Mutating an antibody Fv against an Hsp90 activator homologue

Target, Activator of Hsp90 ATPase homologue 1/2-like C-terminal domain-containing protein from Alphaproteobacteria: MSTAEVKAKVALNLDADPQAVFAAWVDPSMMERWLFKSPTNTLEAQTDPRAGGAFSIVEHESSEIITHDGRYAICEAPTRLSFTLAVPQHFAGLAQIDVTVTPRASGSHLDFQASGAGPPDAQQLWEKMIANLAQVLKAH

Starting Fv: VH: QVQLVQSGAEVKKPGSSVKVSCKAFGGSSGIYTFSWVRQAPGQGLEWMGRIIPSLGTANYAQKFQGRVTLIADKSTNTAYMELSSLRSEDTAVYYCAGRGKGEDGKDIYIWGQGTMVTVSS VL: DIQMTQSPSSLSASVGDRVTITCRASQGIFFSLAWYQQKPEKAPKSLIYAADILHSGVPSRFSGSGSGTDFTLTISSLQPEDFATYYCQQNLIFPKTFGGGTKVEIK

Predicted structure:
């Protein structure tokens, strides 16, 4: 029985294969190009992409420092990723992120959900970031 | 144009410590990560650790855990690497490398000139 | 630790040649691979990150490819200034290990 409020859901087809889509979520050099990325910030990502592993993304935006920390619950390349996300500068508590990548004849289908804690505009924020993901995957 | 300038060469005795500095110049408040890499004479590159100055968070290669300390001083835009209990096999050129954001908004990835540390009895 | 194996350890080539250097990781690293160029008695220079993305100011004759465990650096038409030692580095997990290097020498 779910006890967490869904804050965002995004689904779309991507031209990249499942391995590339999955890598964009856990590879620090790829994450830094789209995940919490803005034109003016700098991101420093580090991951331990396994069940029970931790990750961090440190954002520098002008004089602000924003920390994104979490832990993977599921990390099954190339299809399933589940993790917690804390961003204490922006919201209290933990978000639960669930990502499923399904192979298609050409490319992949991405299913994304954020639940639990999160900012009130979570849907809009995740839509924008995942649109950026699609662009990064085309260039790569 | 951002530059990383390291402290000068050092000659040390076994069992002593060395502290190498790496100072950022030229709009350098935008260096957000410093990494340290060494190269023994005639050898390849060896990653030692990195520090995020804003958090003071450092990560070290296990080989150096307990002997290396990375320090950052945001007020002077300077990173330090201190290596203790020196041995002759610690003779190497020590490099800092910086990652950050330039005034033009582009990502910057720059290396210091290197610091030769010679450990001899 | 992830072991990074470069091959060949050295090669001889002429100006204008196409040069290919390989790097293999002991376990999958996705696209978390960087390439560096180092000339004698100088600091390394960053060439490529994320397996195939050129750093600003790097000539377009340099290119990278690969994912997972197998990666390649290619110089499409070798220039006199390209004779150097090249290193790969994995950037997925600590320690961020380097390959042993590939020395590119004039034939």
């Amino acid at each position: 029985m779910s006890t967490a409020e869904v804050k965002a859901k995004v689904a779309l087809n991507l031209d990249a294969d499942p391995q590339a889509v999955f890598a964009a979520w856990v590879d620090p050099s790829m994450m830094e190009r789209w995940l919490f990325k803005s034109p003016t910030n700098t991101l420093e990502a580090q991951t331990d992409p396994r069940a029970g592993g931790a990750f961090s993304i440190v954002e520098h935006e002008s004089s602000e420092i924003i920390t994104h920390d979490g832990r993977y619950a599921i990390c099954e390349a190339p299809t399933r990723l589940s993790f917690t996300l804390a961003v204490p500068q922006h919201f209290a508590g933990l978000a639960q992120i669930d990502v499923t990548v399904t192979p298609r004849a050409s490319g992949s289908h991405l299913d994304f959900q954020a639940s639990g804690a999160g900012p009130p505009d979570a849907q809009q924020l995740w839509e924008k970031m995942i649109a950026n993901l699609a662009q990064v995957l085309k260039a790569h | 144009q951002v530059q990383l300038v390291q402290s000068g060469a050092e000659v040390k005795k076994p069992g002593s410590s060395v502290k190498v500095s790496c100072k950022a110049f030229g709009g350098s408040s935008g260096i957000y990560t410093f990494s340290w890499v060494r190269q023994a004479p005639g050898q390849g590159l060896e990653w030692m650790g990195r520090i995020i100055p804003s958090l003071g968070t450092a990560n070290y290669a296990q080989k150096f855990q307990g002997r290396v300390t990375l320090i950052a001083d945001k007020s002077t835009n300077t990173a330090y690497m201190e290596l203790s209990s020196l041995r002759s096999e610690d003779t190497a050129v020590y490099y800092c490398a910086g990652r950050g954001k330039g005034e033009d908004g582009k990502d910057i990835y720059i290396w210091g000139q290197g610091t030769m540390v010679t450990v001899s009895s | 630790d992830i072991q990074m194996t470069q091959s060949p350890s050295s090669l001889s080539a002429s100006v204008g040649d196409r040069v290919t250097i390989t790097c293999r990781a002991s376990q999958g690293i996705f696209f978390s691979l960087a390439w560096y160029q180092q000339k004698p008695e100088k600091a390394p220079k960053s060439l490529i990150y994320a397996a195939d993305i050129l750093h600003s100011g790097v000539p377009s004759r340099f290119s990278g490819s690969g994912s997972g465990t197998d990666f390649t650096l290619t110089i499409s038409s070798l220039q006199p200034e390209d004779f150097a030692t090249y290193y790969c580095q994995q950037n997925l997990i600590f320690p961020k290990t380097f390959g042993g290097g590939t020395k590119v020498e004039i034939k």

Heavy- and light-chain residues carry the prefixes H: and L:, target residues have none, and numbering is sequential along each chain. The heavy chain mainly meets the target's strands around T42, E44, V58 and H60. The light chain covers a largely helical stretch from A20 to R33, along with Q46, P49 and H140. All structures and binding effects here are computed, not measured.

1. Q: How does L:F31L/L:L92F compare with the starting design? A: Predicted affinity falls, and the start remains the running best. In CDR-L1, L:L31 keeps the backbone hydrogen bond to D27 and the H140 contact but exchanges A20 and A23 for M30. In CDR-L3, L:F92 lies against P28 as well as P49 but gives up a backbone hydrogen bond to Q46.

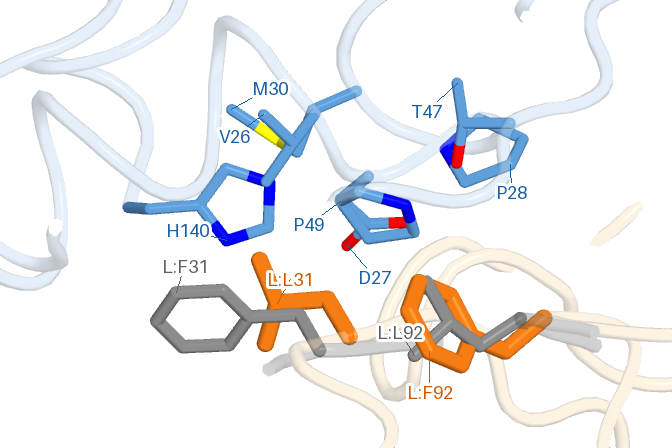
L:F31L/L:L92F near D27, P28, M30, P49 and H140, with old side chains gray, new ones orange and target residues blue. Each close-up shows one of several predicted models, with close polar atoms joined by dashes; the text goes by what most predictions agree on, which may be fewer bonds.

2. Q: What does L:F31Y/L:L92F do? A: Predicted affinity rises, making this the running best. L:F92 behaves as before, and L:S32 again gains a hydrogen bond to S29. Only light-chain position 31 differs from variant 1, so tyrosine outperforms leucine here, perhaps because its ring reaches M30 while keeping A23. The separate effect of L:L92F is unknown.

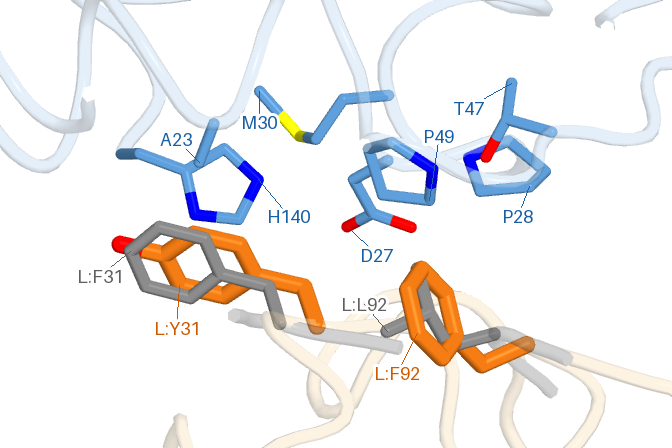
L:F31Y/L:L92F with A23, D27, P28, M30, P49 and H140.

3. Q: How does L:Y31P/L:I53P fare? A: It brings a large predicted loss. L:Y31 had rested on A23, M30 and H140, and L:I53 of CDR-L2 on R33, but the variant cannot be placed reliably. Proline restricts the backbone and lacks an amide hydrogen, so either loop may be distorted.

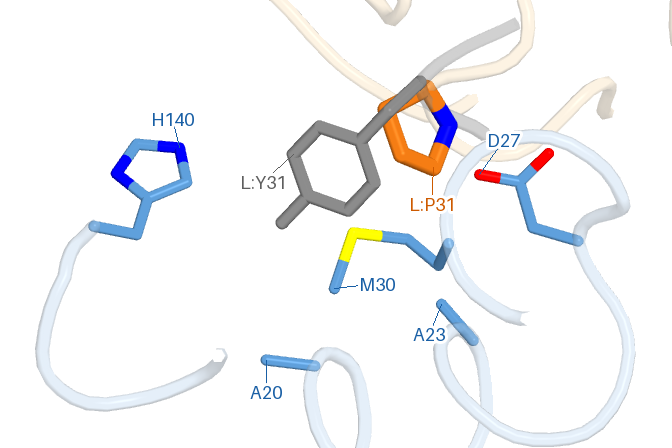
L:Y31P with A23, D27, M30 and H140.

4. Q: What follows from L:S32Y in CDR-L1? A: Predicted affinity decreases sharply. The serine hydrogen-bonds to D27 and S29, whereas tyrosine yields no trustworthy model of the complex. The ring probably needs more room than this spot offers.

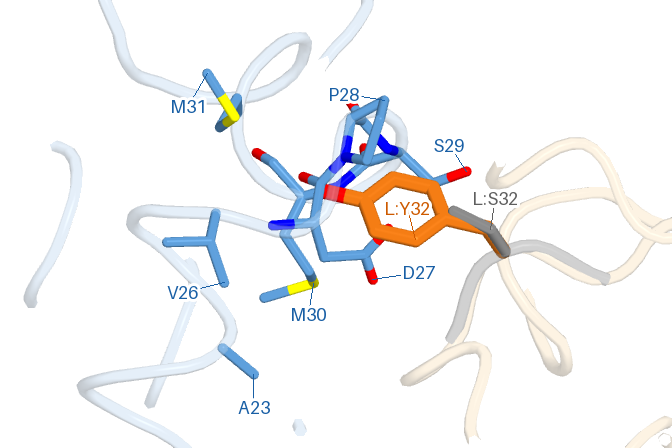
L:S32Y, laid onto the earlier design's pose, with D27, P28, S29 and M30.

5. Q: And L:S32K? A: This is far inferior by the score. Lysine could in principle pair with D27, yet the binding arrangement becomes uncertain. Together with variant 4, this suggests that the position needs a short hydrogen-bonding side chain.

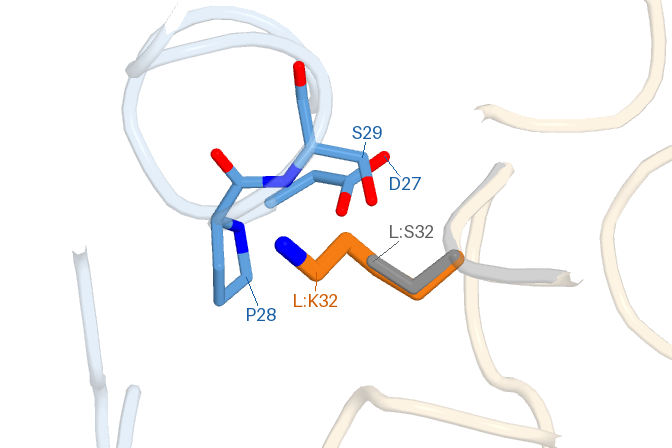
L:S32K, laid onto the earlier design's pose, with D27, P28 and S29.

6. Q: What is the effect of H:Y32E/L:I53E? A: The pair is expected to reduce affinity greatly. L:E53 replaces packing against R33 with a salt bridge, while H:E32 in CDR-H1 still touches T42 and H60. Losing the ring or partly burying a charge may cost more than the bridge returns, though the two mutations cannot be separated.

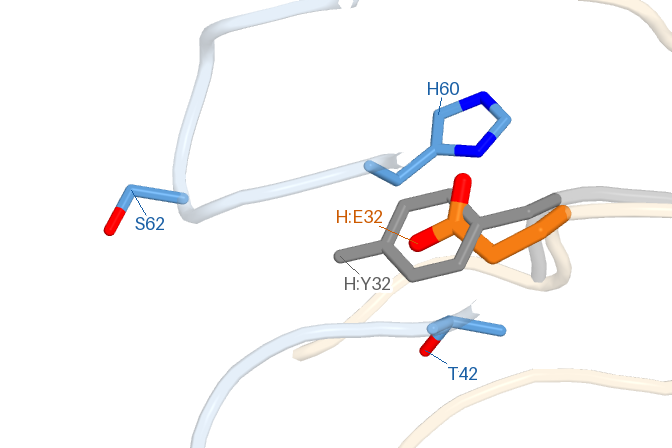
H:Y32E with T42, H60 and S62.

7. Q: How does L:A50L in CDR-L2 perform? A: Predicted affinity falls steeply. Alanine only grazes S29 and H140, while leucine presses against both, plus M30 and R33, and L:Y31 loses its M30 contact. The extra contacts may reflect crowding in a space suited to a small residue.

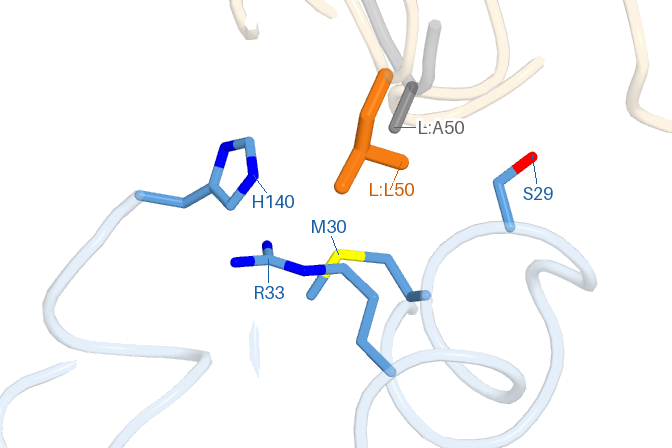
L:A50L with S29, M30, R33 and H140.

8. Q: What happens with H:L55P/L:F30D? A: The result is a large predicted loss. H:L55 in CDR-H2 had covered V58, and L:F30 in CDR-L1 had lain along A23, V26 and D27. No dependable pose emerges for the variant. Proline may bend its loop, and aspartate would put a negative charge near D27.

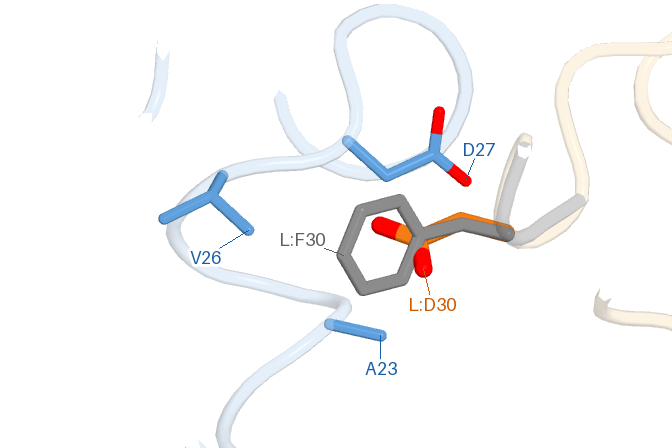
L:F30D, laid onto the earlier design's pose, with A23, V26 and D27.

9. Q: Where does H:Y32F/L:A50G stand? A: By the score, it is far inferior to the running best. H:F32 still meets T42 and H60, and L:G50 skims S29 and H140 as alanine did. Only a hydroxyl and a methyl group are removed, and the contacts do not explain the loss.

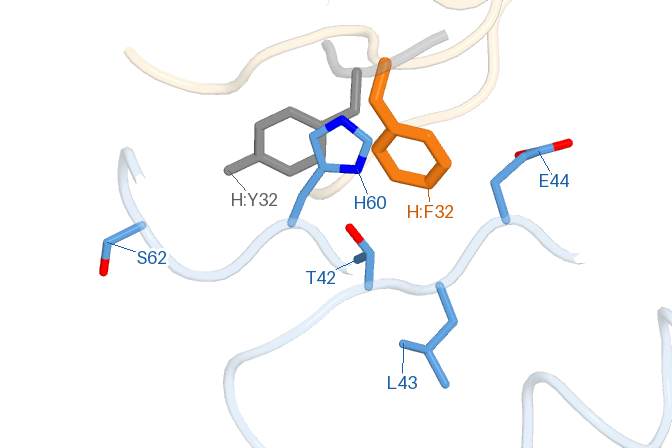
H:Y32F with T42, E44, H60 and S62.

10. Q: What does L:F30Y do? A: Predicted affinity increases, and the mutation joins the running best. Tyrosine lies along A23, V26 and D27 just as phenylalanine did. Its hydroxyl may suit a partly exposed position, but no new contact accounts for the gain.

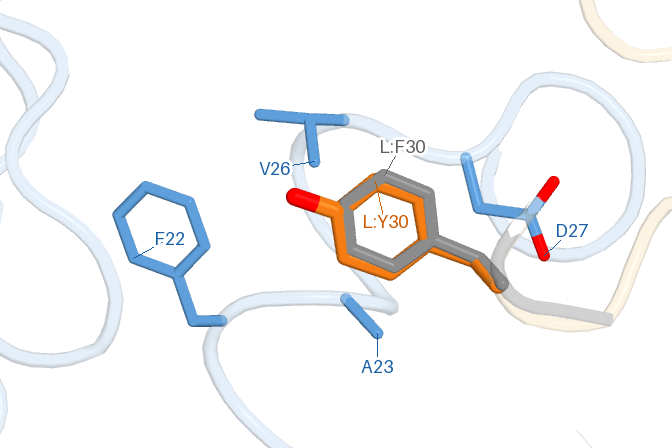
L:F30Y with F22, A23, V26 and D27.

11. Q: How does L:Y31S compare? A: Predicted affinity is essentially unchanged, so tyrosine stays. Serine gives up packing against A23, M30 and H140 but hydrogen-bonds to D27 and S29 through both backbone and side chain. Polar bonds apparently compensate for the ring, an option that leucine's side chain lacks in variant 1.

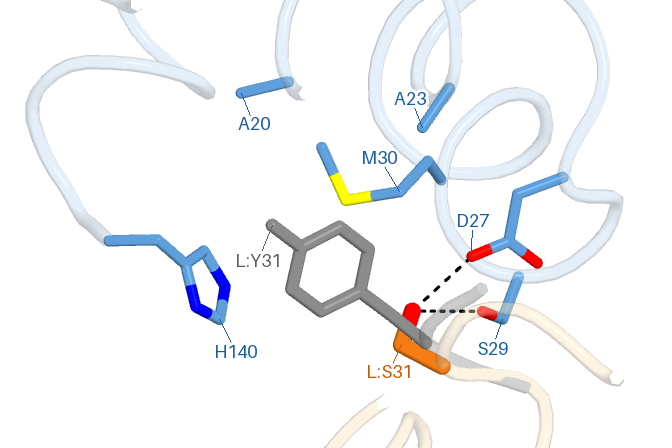
L:Y31S with A23, D27, S29, M30 and H140.

12. Q: What comes of H:D107G/L:N91F, in the two CDR3 loops? A: It is expected to reduce affinity. L:F91 reaches S29, where asparagine had no lasting contact, while H:G107 loses the aspartate's faint contact with K37, N41 and T42. H:K101 escapes the like charge of K37 but also loses T40 and its hydrogen bond to the N41 backbone. Glycine may have loosened CDR-H3.

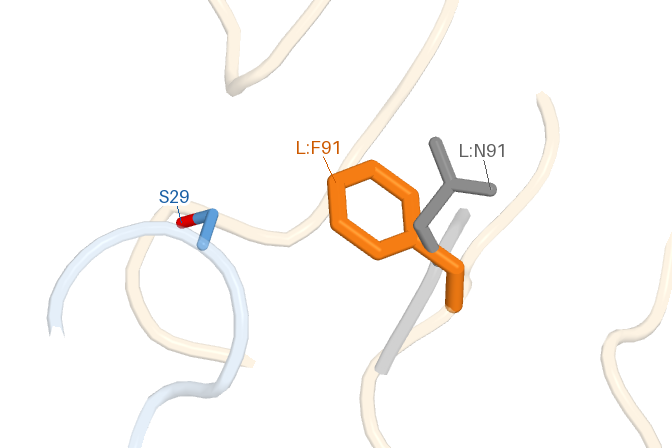
L:N91F with S29.

13. Q: How does H:Y32L/H:L55G fare? A: Predicted affinity decreases greatly. H:L32 adds L43, E44 and V58 to its T42 and H60 contacts, but H:G55 leaves V58, and H:S54 loses its hydrogen bond to H60. A weakened CDR-H2 grip is one plausible cause, and the missing tyrosine is another.

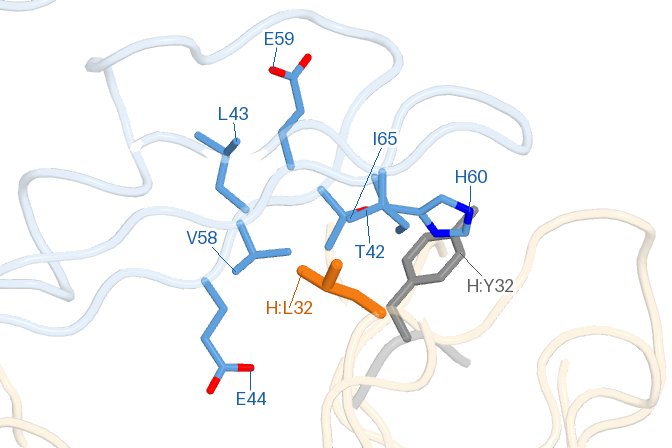
H:Y32L with T42, L43, E44, V58 and H60.

14. Q: What about H:Y32T/L:F92W? A: A large predicted loss follows. H:T32 retains T42 and H60, while L:W92 spreads beyond P28 and P49 to V26 and D27. L:S32 loses its hydrogen bond to the S29 backbone. The indole may disturb that polar network, or threonine may be a poor substitute for the ring.

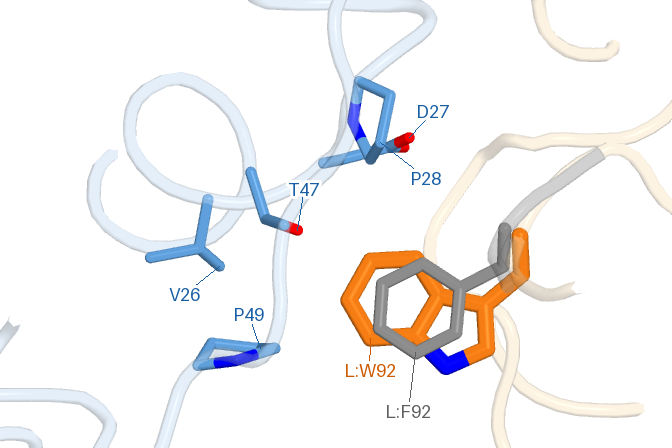
L:F92W with V26, D27, P28 and P49.

15. Q: What is the effect of H:L55Y/L:I53N? A: Predicted affinity falls. H:Y55 keeps V58, adds S56 and T67, and hydrogen-bonds to D69. However, L:N53 hardly reaches R33, L:D52 loses its hydrogen bond to H140, and L:Y31 leaves A23. The light-chain losses may outweigh the heavy-chain additions.

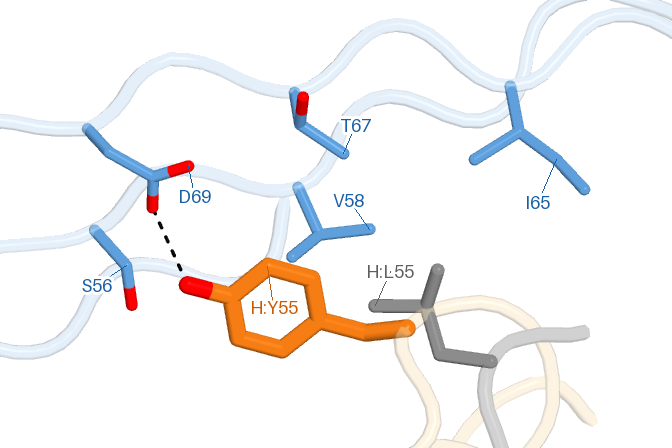
H:L55Y with S56, V58, T67 and D69.

16. Q: How does H:G30S/H:R99K perform? A: It gives a predicted gain and becomes the running best. Heavy-chain position 30, in CDR-H1, has no stable target contact before or after. In CDR-H3, H:K99 preserves the arginine's salt bridges to E32 and E44 and its hydrogen bond to the L43 backbone. Elsewhere, H:D107 gains a salt bridge to K37, H:I52 meets E44, and H:S54 settles against H60. Subtle loop adjustments may be responsible, and neither mutation can be credited alone.

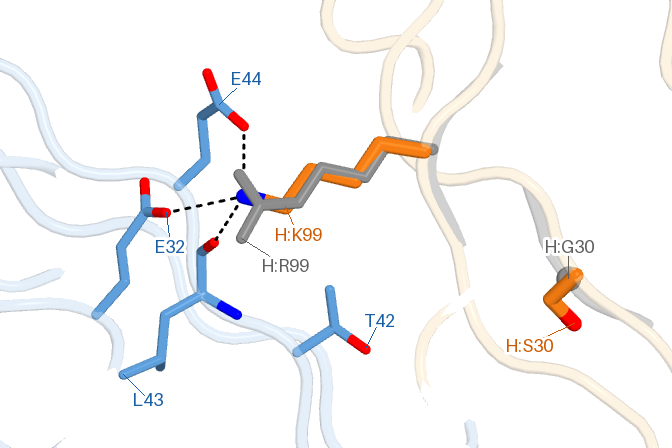
H:G30S/H:R99K with E32, T42, L43 and E44.

Variant 16 is the overall best. It carries H:G30S/H:R99K/L:F30Y/L:F31Y/L:L92F, has a confidently modelled interface, and is far superior to the start by the score.

Final Fv: VH: QVQLVQSGAEVKKPGSSVKVSCKAFGGSSSIYTFSWVRQAPGQGLEWMGRIIPSLGTANYAQKFQGRVTLIADKSTNTAYMELSSLRSEDTAVYYCAGKGKGEDGKDIYIWGQGTMVTVSS VL: DIQMTQSPSSLSASVGDRVTITCRASQGIYYSLAWYQQKPEKAPKSLIYAADILHSGVPSRFSGSGSGTDFTLTISSLQPEDFATYYCQQNFIFPKTFGGGTKVEIK

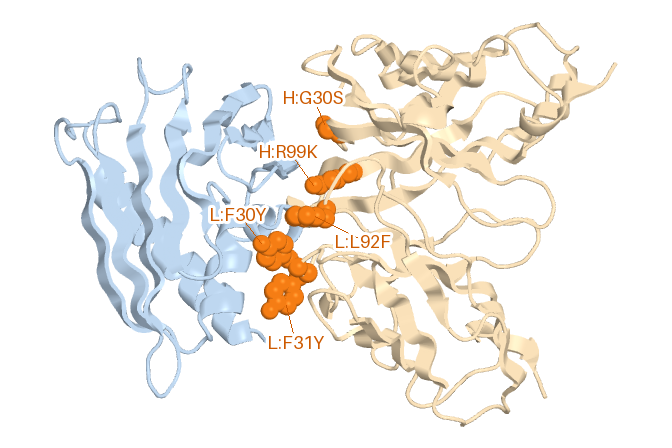
The final complex, with the target pale blue, the binder pale orange and side chains that differ from the start as orange spheres.

On the heavy chain, the predictions favor a positive charge between E32 and E44, supplied by H:K99, with H:R50 and L:K96 also pairing with E44. They favor keeping the acidic H:D107 near K37, the hydrophobic H:L55 on V58 and T67, and H:Y32 against T42 and H60. Every replacement of that tyrosine accompanies a large predicted loss, although these positions are only ever changed alongside another.

On the light chain, the predictions favor L:Y30 along A23, V26 and D27, tyrosine or a hydrogen-bonding serine at position 31, and the small, polar L:S32 beside D27 and S29. The preferred designs also place L:F92 against P28 and P49 and keep L:I53 on R33. The predictions argue against bulk at light-chain positions 32 and 50 and, less directly, against prolines or new acidic residues at the packing positions tested. Added contacts alone are a poor guide to predicted affinity on this surface.